Q: What surface does this minibinder cover on its target, the cold shock-like protein CspA from unclassified Betaproteobacteria?

The target sequence is: MPTGTVKWFNNTKGFGFIQPDDGSKDVFVHISAVQRAGLGTLAEGQKVQFELARGKDGKTSADNLKAL

The starting binder is: GKKKREKKKRKAKGSSLEDMLADRFMDLLDDAVNAMDDGDKRRMRRYVRQAKIVAYQLGLSLIADVLIVVLEEDDDRALEPLANWAEANFENR

Here is the predicted structure of the unmutated complex.
Amino acid sequence: MPTGTVKWFNNTKGFGFIQPDDGSKDVFVHISAVQRAGLGTLAEGQKVQFELARGKDGKTSADNLKAL
Amino acid sequence: GKKKREKKKRKAKGSSLEDMLADRFMDLLDDAVNAMDDGDKRRMRRYVRQAKIVAYQLGLSLIADVLIVVLEEDDDRALEPLANWAEANFENR
Repeated sequence: MPTGTVKWFNNTKGFGFIQPDDGSKDVFVHISAVQRAGLGTLAEGQKVQFELARGKDGKTSADNLKAL
Repeated sequence: GKKKREKKKRKAKGSSLEDMLADRFMDLLDDAVNAMDDGDKRRMRRYVRQAKIVAYQLGLSLIADVLIVVLEEDDDRALEPLANWAEANFENR
């Protein structure tokens, strides 16, 4: 499973971006995926494991998050 | 040391409206990041407002919300990751 670091996360609006460790392009993450993982919220600099999934708009986002 | 994002000469194959809007969206994000790096907040915000309209036209409501955060919270840290995300989602067309 891919791993990365939370680059930015806005708790009020409920979204952010993860920078993958493998150098691939930044990945959008919505708070619904964070809540499904039981994590509550994300913090800048937090390390996570994730999967790439397609969101409602057909574009990629992070899901199946695990805190590392 | 931030690098300027170069505008690529993007042409959508097949000439669909969706492809043209995607190219415009990526160009506007690149322009916004470059204006941000130049310290030109007024131009950056102008590009972000235009990018928000294009995001709605593309049906990307959550992405439009990211751009709203930039405008309303004055938090431009999202722009470069968003531009990188857009490249991953649109550039291989």

A: It covers a face of β-strands with exposed aromatic side chains: Trp8, Phe15, Phe17, Phe28 and His30. Charged target residues, including Lys25, Asp26, Glu44 and Lys59, also line the site. The binder meets it mainly through helices 3 and 4 and nearby loops. All structures and binding outcomes here come from prediction, with nothing measured.

Q: What does D65E do in the binder's helix 3?

A: It is expected to help, and this variant becomes the parent sequence. Aspartate and glutamate both rest against target Phe15. The extra methylene may fit the ring better while preserving the charge, though the contacts show no clear difference.

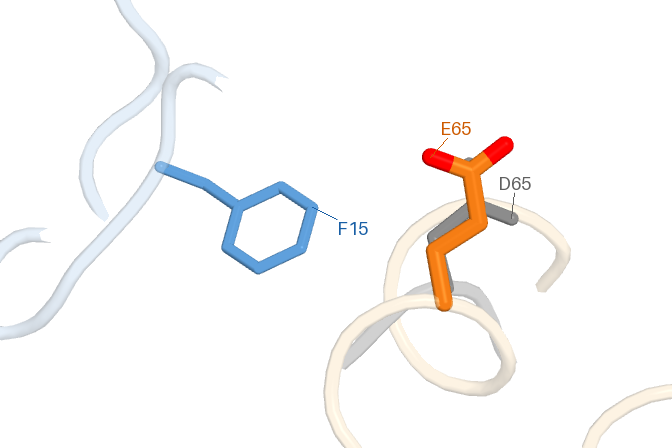
D65E beside target Phe15, with the old side chain gray, the new one orange and the target's residues blue. Throughout, dashed lines are the polar contacts of just the one model drawn; the description keeps to bonds found in a majority of the models.

Q: What about E18Y/N89Q?

A: Computed binding goes up, so both substitutions are carried forward. In helix 1, Glu18 has no consistent partner on the target, whereas Tyr18 hydrogen-bonds to target Lys59. In helix 4, Gln89 keeps Asn89's contact with Lys59 and its hydrogen bonds to target Thr60. The tyrosine's new bond may contribute, but neither substitution is tested alone.

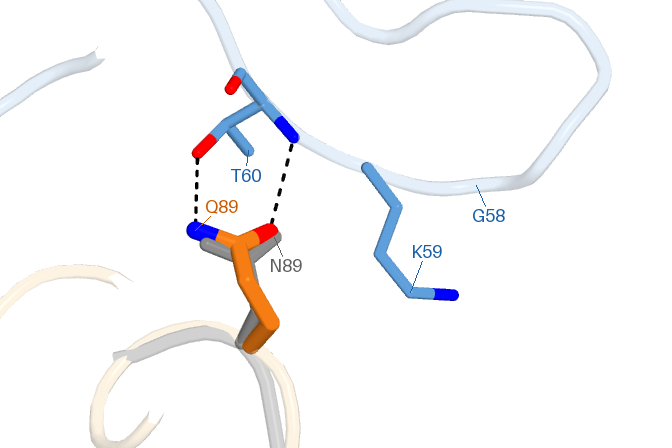
N89Q with target Gly58, Lys59 and Thr60.

Q: How does L82V fare in helix 4?

A: Predicted binding is greatly reduced. Valine still touches target Phe17, as leucine does, but binder Asn84 loses a contact it makes with target Lys25 in the parent sequence. Shorter and less suited to a helix, valine may change how helix 4 sits.

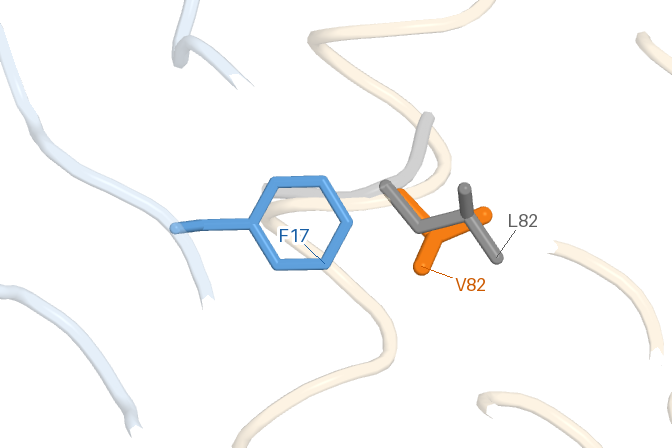
L82V next to target Phe17.

Q: And D75F, in the loop between helices 3 and 4?

A: It is expected to hurt considerably. Asp75 hydrogen-bonds to target Trp8, whereas phenylalanine can only lie against it. Binder Val69 also loses contact with Trp8, and Asn84 with target Lys25. The hydrogen bond may help position the flanking helices.

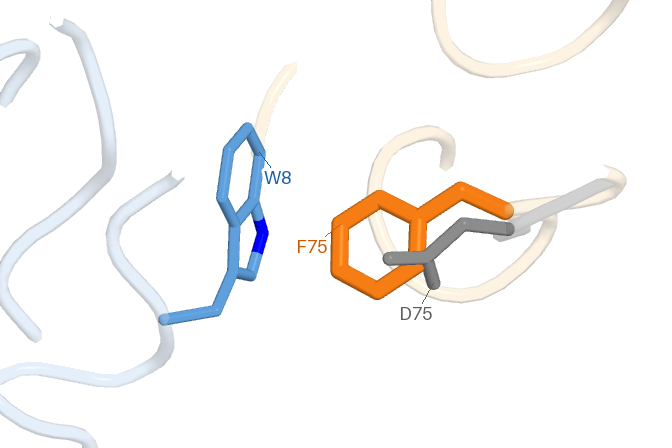
D75F beside target Trp8.

Q: What happens with V69N/N84E?

A: Computed binding goes down sharply, and the binder cannot be placed reliably. In the parent sequence, Val69 in helix 3 nestles among target Trp8, Lys13 and Phe15, while Asn84 in helix 4 hydrogen-bonds to target Asp26. Burying a polar amide among rings could be costly, as could bringing two acids together, but their effects cannot be separated.

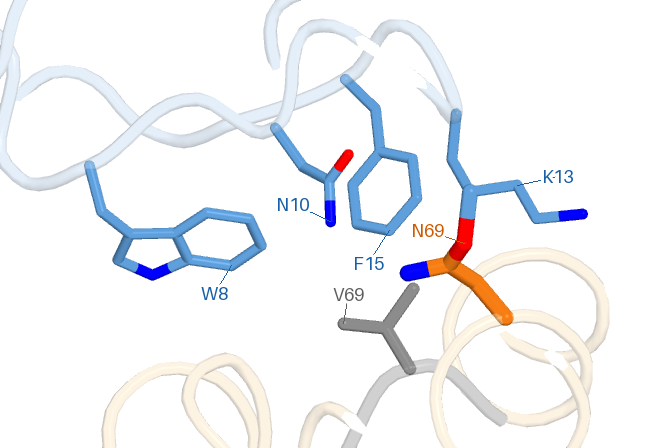
V69N with target Trp8, Asn10, Lys13 and Phe15.

Q: What does L82H do?

A: It is predicted to diminish binding severely. No dependable bound arrangement emerges, so histidine's contacts are unknown. Together with the valine result, this suggests that the space beside target Phe17 suits both leucine's shape and its nonpolar character.

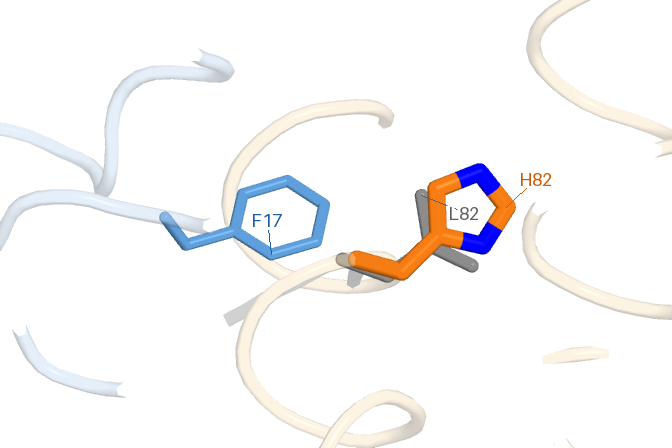
L82H next to target Phe17.

Q: How about two loop substitutions, L60E/D75H?

A: Predicted binding is much reduced. Glu60 turns leucine's packing against target Lys59 into a salt bridge, while His75 touches target Trp8 without aspartate's hydrogen bond. Binder Tyr18 loses its bond to Lys59, and Ile63 and Val69 separate from target Phe28 and Trp8, respectively. Either substitution could be responsible, and the new charge pair evidently does not compensate.

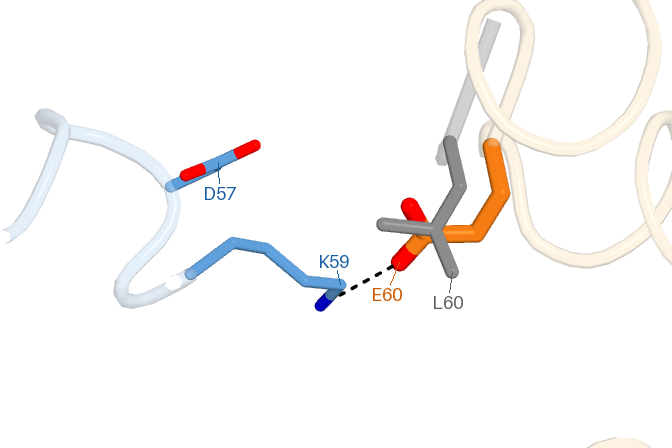
L60E with target Asp57 and Lys59.

Q: What is the effect of L62F in helix 3?

A: Computed binding goes down steeply. Leu62 lies against target Phe28 and His30, but phenylalanine meets target Lys59 instead. Binder Tyr18 and Leu60 lose their contacts with that lysine while Ile63 gains one, and other contacts shift too. The larger ring probably cannot fit where leucine sits.

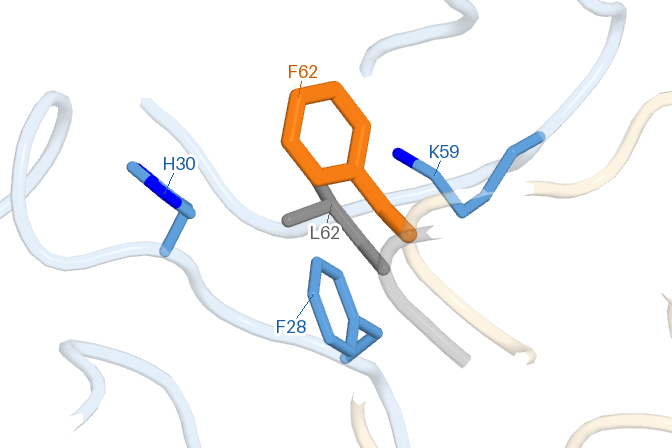
L62F with target Phe28, His30 and Lys59.

Q: And A78F/Q89L, both in helix 4?

A: The pair is expected to hurt badly, leaving no trustworthy model of the complex. Ala78 sits against target Trp8, where phenylalanine may be too bulky. Leucine also lacks the amide that suits Gln89 to hydrogen bonding with target Thr60. Either change, or both, could account for the result.

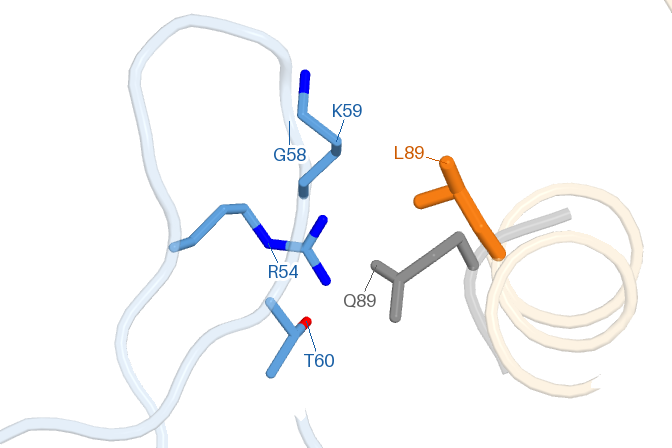
Q89L with target Arg54, Gly58, Lys59 and Thr60.

Q: What does A78P do?

A: It is predicted to boost binding and joins the parent sequence. Proline keeps alanine's contact with target Trp8 and also reaches target Phe17, although binder Val66 loses a contact with Trp8. Its compact ring plausibly fills the space between the two aromatics, and proline is often tolerated near the start of a helix.

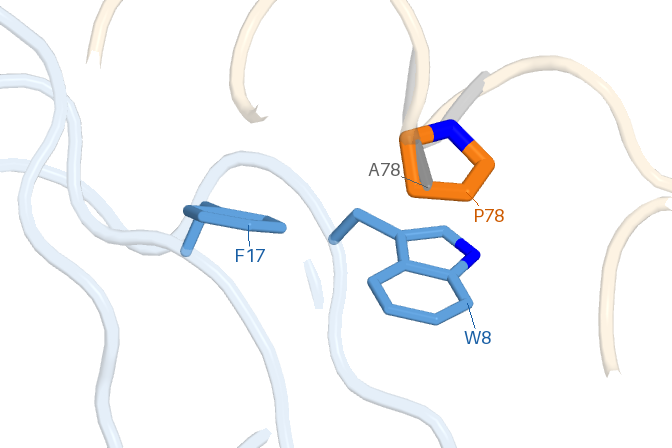
A78P with target Trp8 and Phe17.

Q: How does L60M compare with this new parent sequence?

A: Predicted binding is essentially unchanged, so leucine stays. Methionine only grazes target Lys59, against which leucine packs, suggesting that close contact there is dispensable.

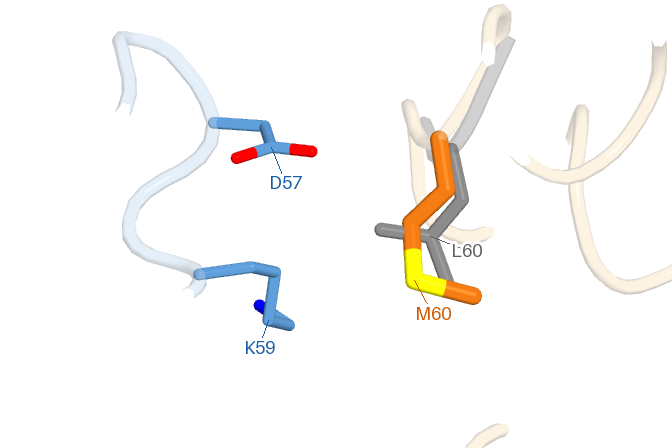
L60M near target Asp57 and Lys59.

Q: And L60N?

A: Computed binding goes down markedly. Asparagine also makes little contact with target Lys59, but now binder Leu62, Ile63 and Pro78 lose target His30, Phe28 and Phe17, respectively. A new contact between binder Trp85 and target Asp26 does not offset this. A nonpolar residue in this loop may support the packing around it.

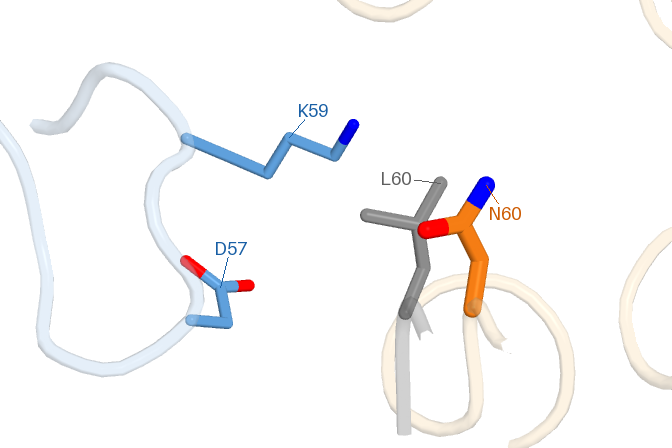
L60N near target Asp57 and Lys59.

Q: What about L60Q?

A: This variant is predicted to diminish binding greatly. Glutamine hardly reaches target Lys59, binder Tyr18 loses its hydrogen bond, and Leu62 and Ile63 again part from target His30 and Phe28. Gains elsewhere include a salt bridge from binder Glu65 to target Lys13. Since the similarly sized methionine is tolerated, polarity is the likelier problem.

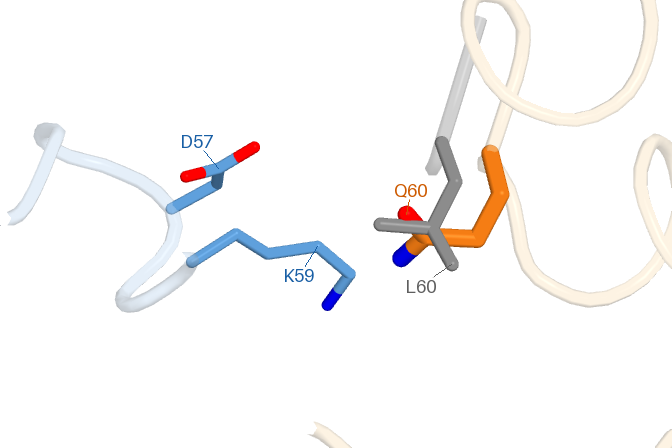
L60Q near target Asp57 and Lys59.

Q: What follows from E87D in helix 4?

A: Computed binding stays about level, and Glu87 is retained. Both acids form a salt bridge with target Lys25, and aspartate also packs against it. The charge pairing seems to accommodate either length.

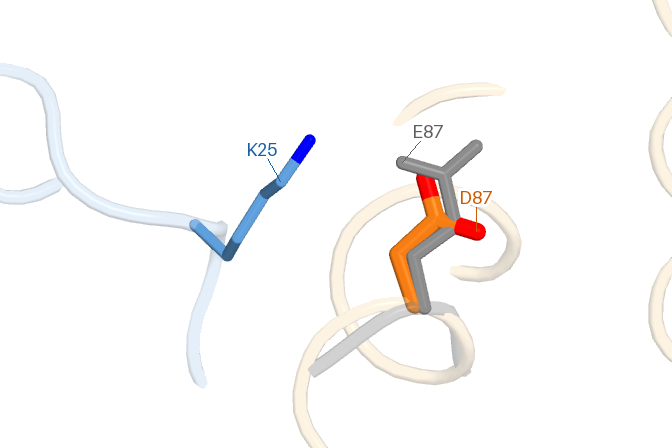
E87D beside target Lys25.

Q: How does P78W fare?

A: Predicted binding is drastically reduced, with no reliable placement of the binder. Tryptophan is probably too large for proline's niche by target Trp8 and Phe17, which is consistent with the variant containing Phe78.

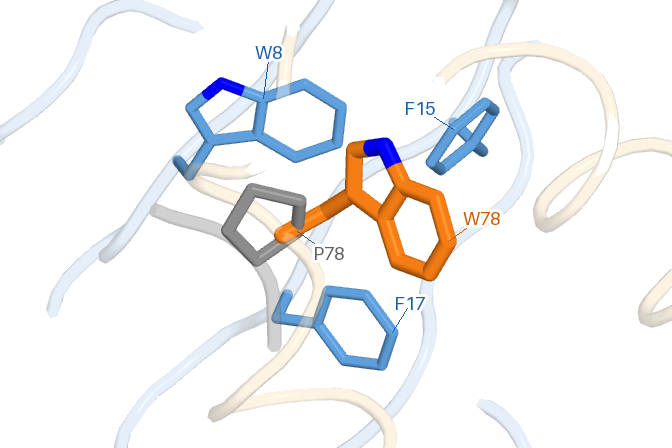
P78W with target Trp8, Phe15 and Phe17.

Q: And R77K in helix 4?

A: Predicted binding is about the same, so the parent sequence keeps Arg77. Either residue lies along target Trp8 and forms a salt bridge with target Glu44, so a long chain with a positive tip appears sufficient. Binder Val66 regains contact with Trp8 without evident benefit.

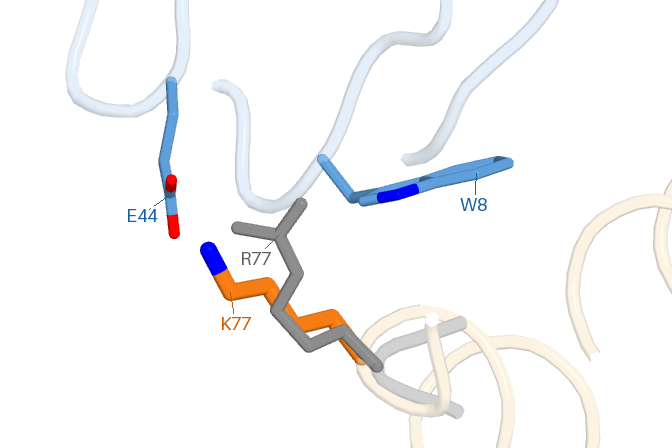
R77K with target Trp8 and Glu44.

Q: Which design comes out best overall?

A: The one carrying E18Y/D65E/A78P/N89Q. Its predicted binding is much improved over the start, and its interface is modelled with confidence.

Its sequence is: GKKKREKKKRKAKGSSLYDMLADRFMDLLDDAVNAMDDGDKRRMRRYVRQAKIVAYQLGLSLIAEVLIVVLEEDDDRPLEPLANWAEAQFENR

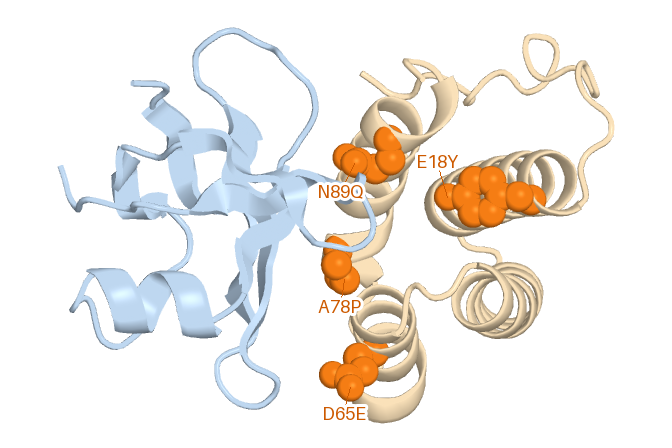
The whole final complex, with the target pale blue, the binder pale orange and side chains that differ from the start as orange spheres.

Q: What does this target want from a binder?

A: The predictions favor closely fitted nonpolar side chains over its aromatic face: leucine at binder position 62 against target Phe28 and His30, leucine at 82 against Phe17, and a compact proline at 78 against Trp8 and Phe17. Binder Ile63, Val66, Val69, Pro81 and Trp85 complete that cover, though none is tested alone. At binder position 60, leucine or methionine serves.

Around this core, they favor glutamate at 65, a hydrogen-bonding aspartate at 75, and the existing charge pairs, with either arginine or lysine at 77 and either acid at 87. Binder Tyr18 and Gln89 are favored as a pair, bonding to target Lys59 and Thr60.

They disfavor large aromatic rings at binder positions 62 and 78, polar residues at 60, valine or histidine at 82, and trading the hydrogen bond at 75 for a ring contact.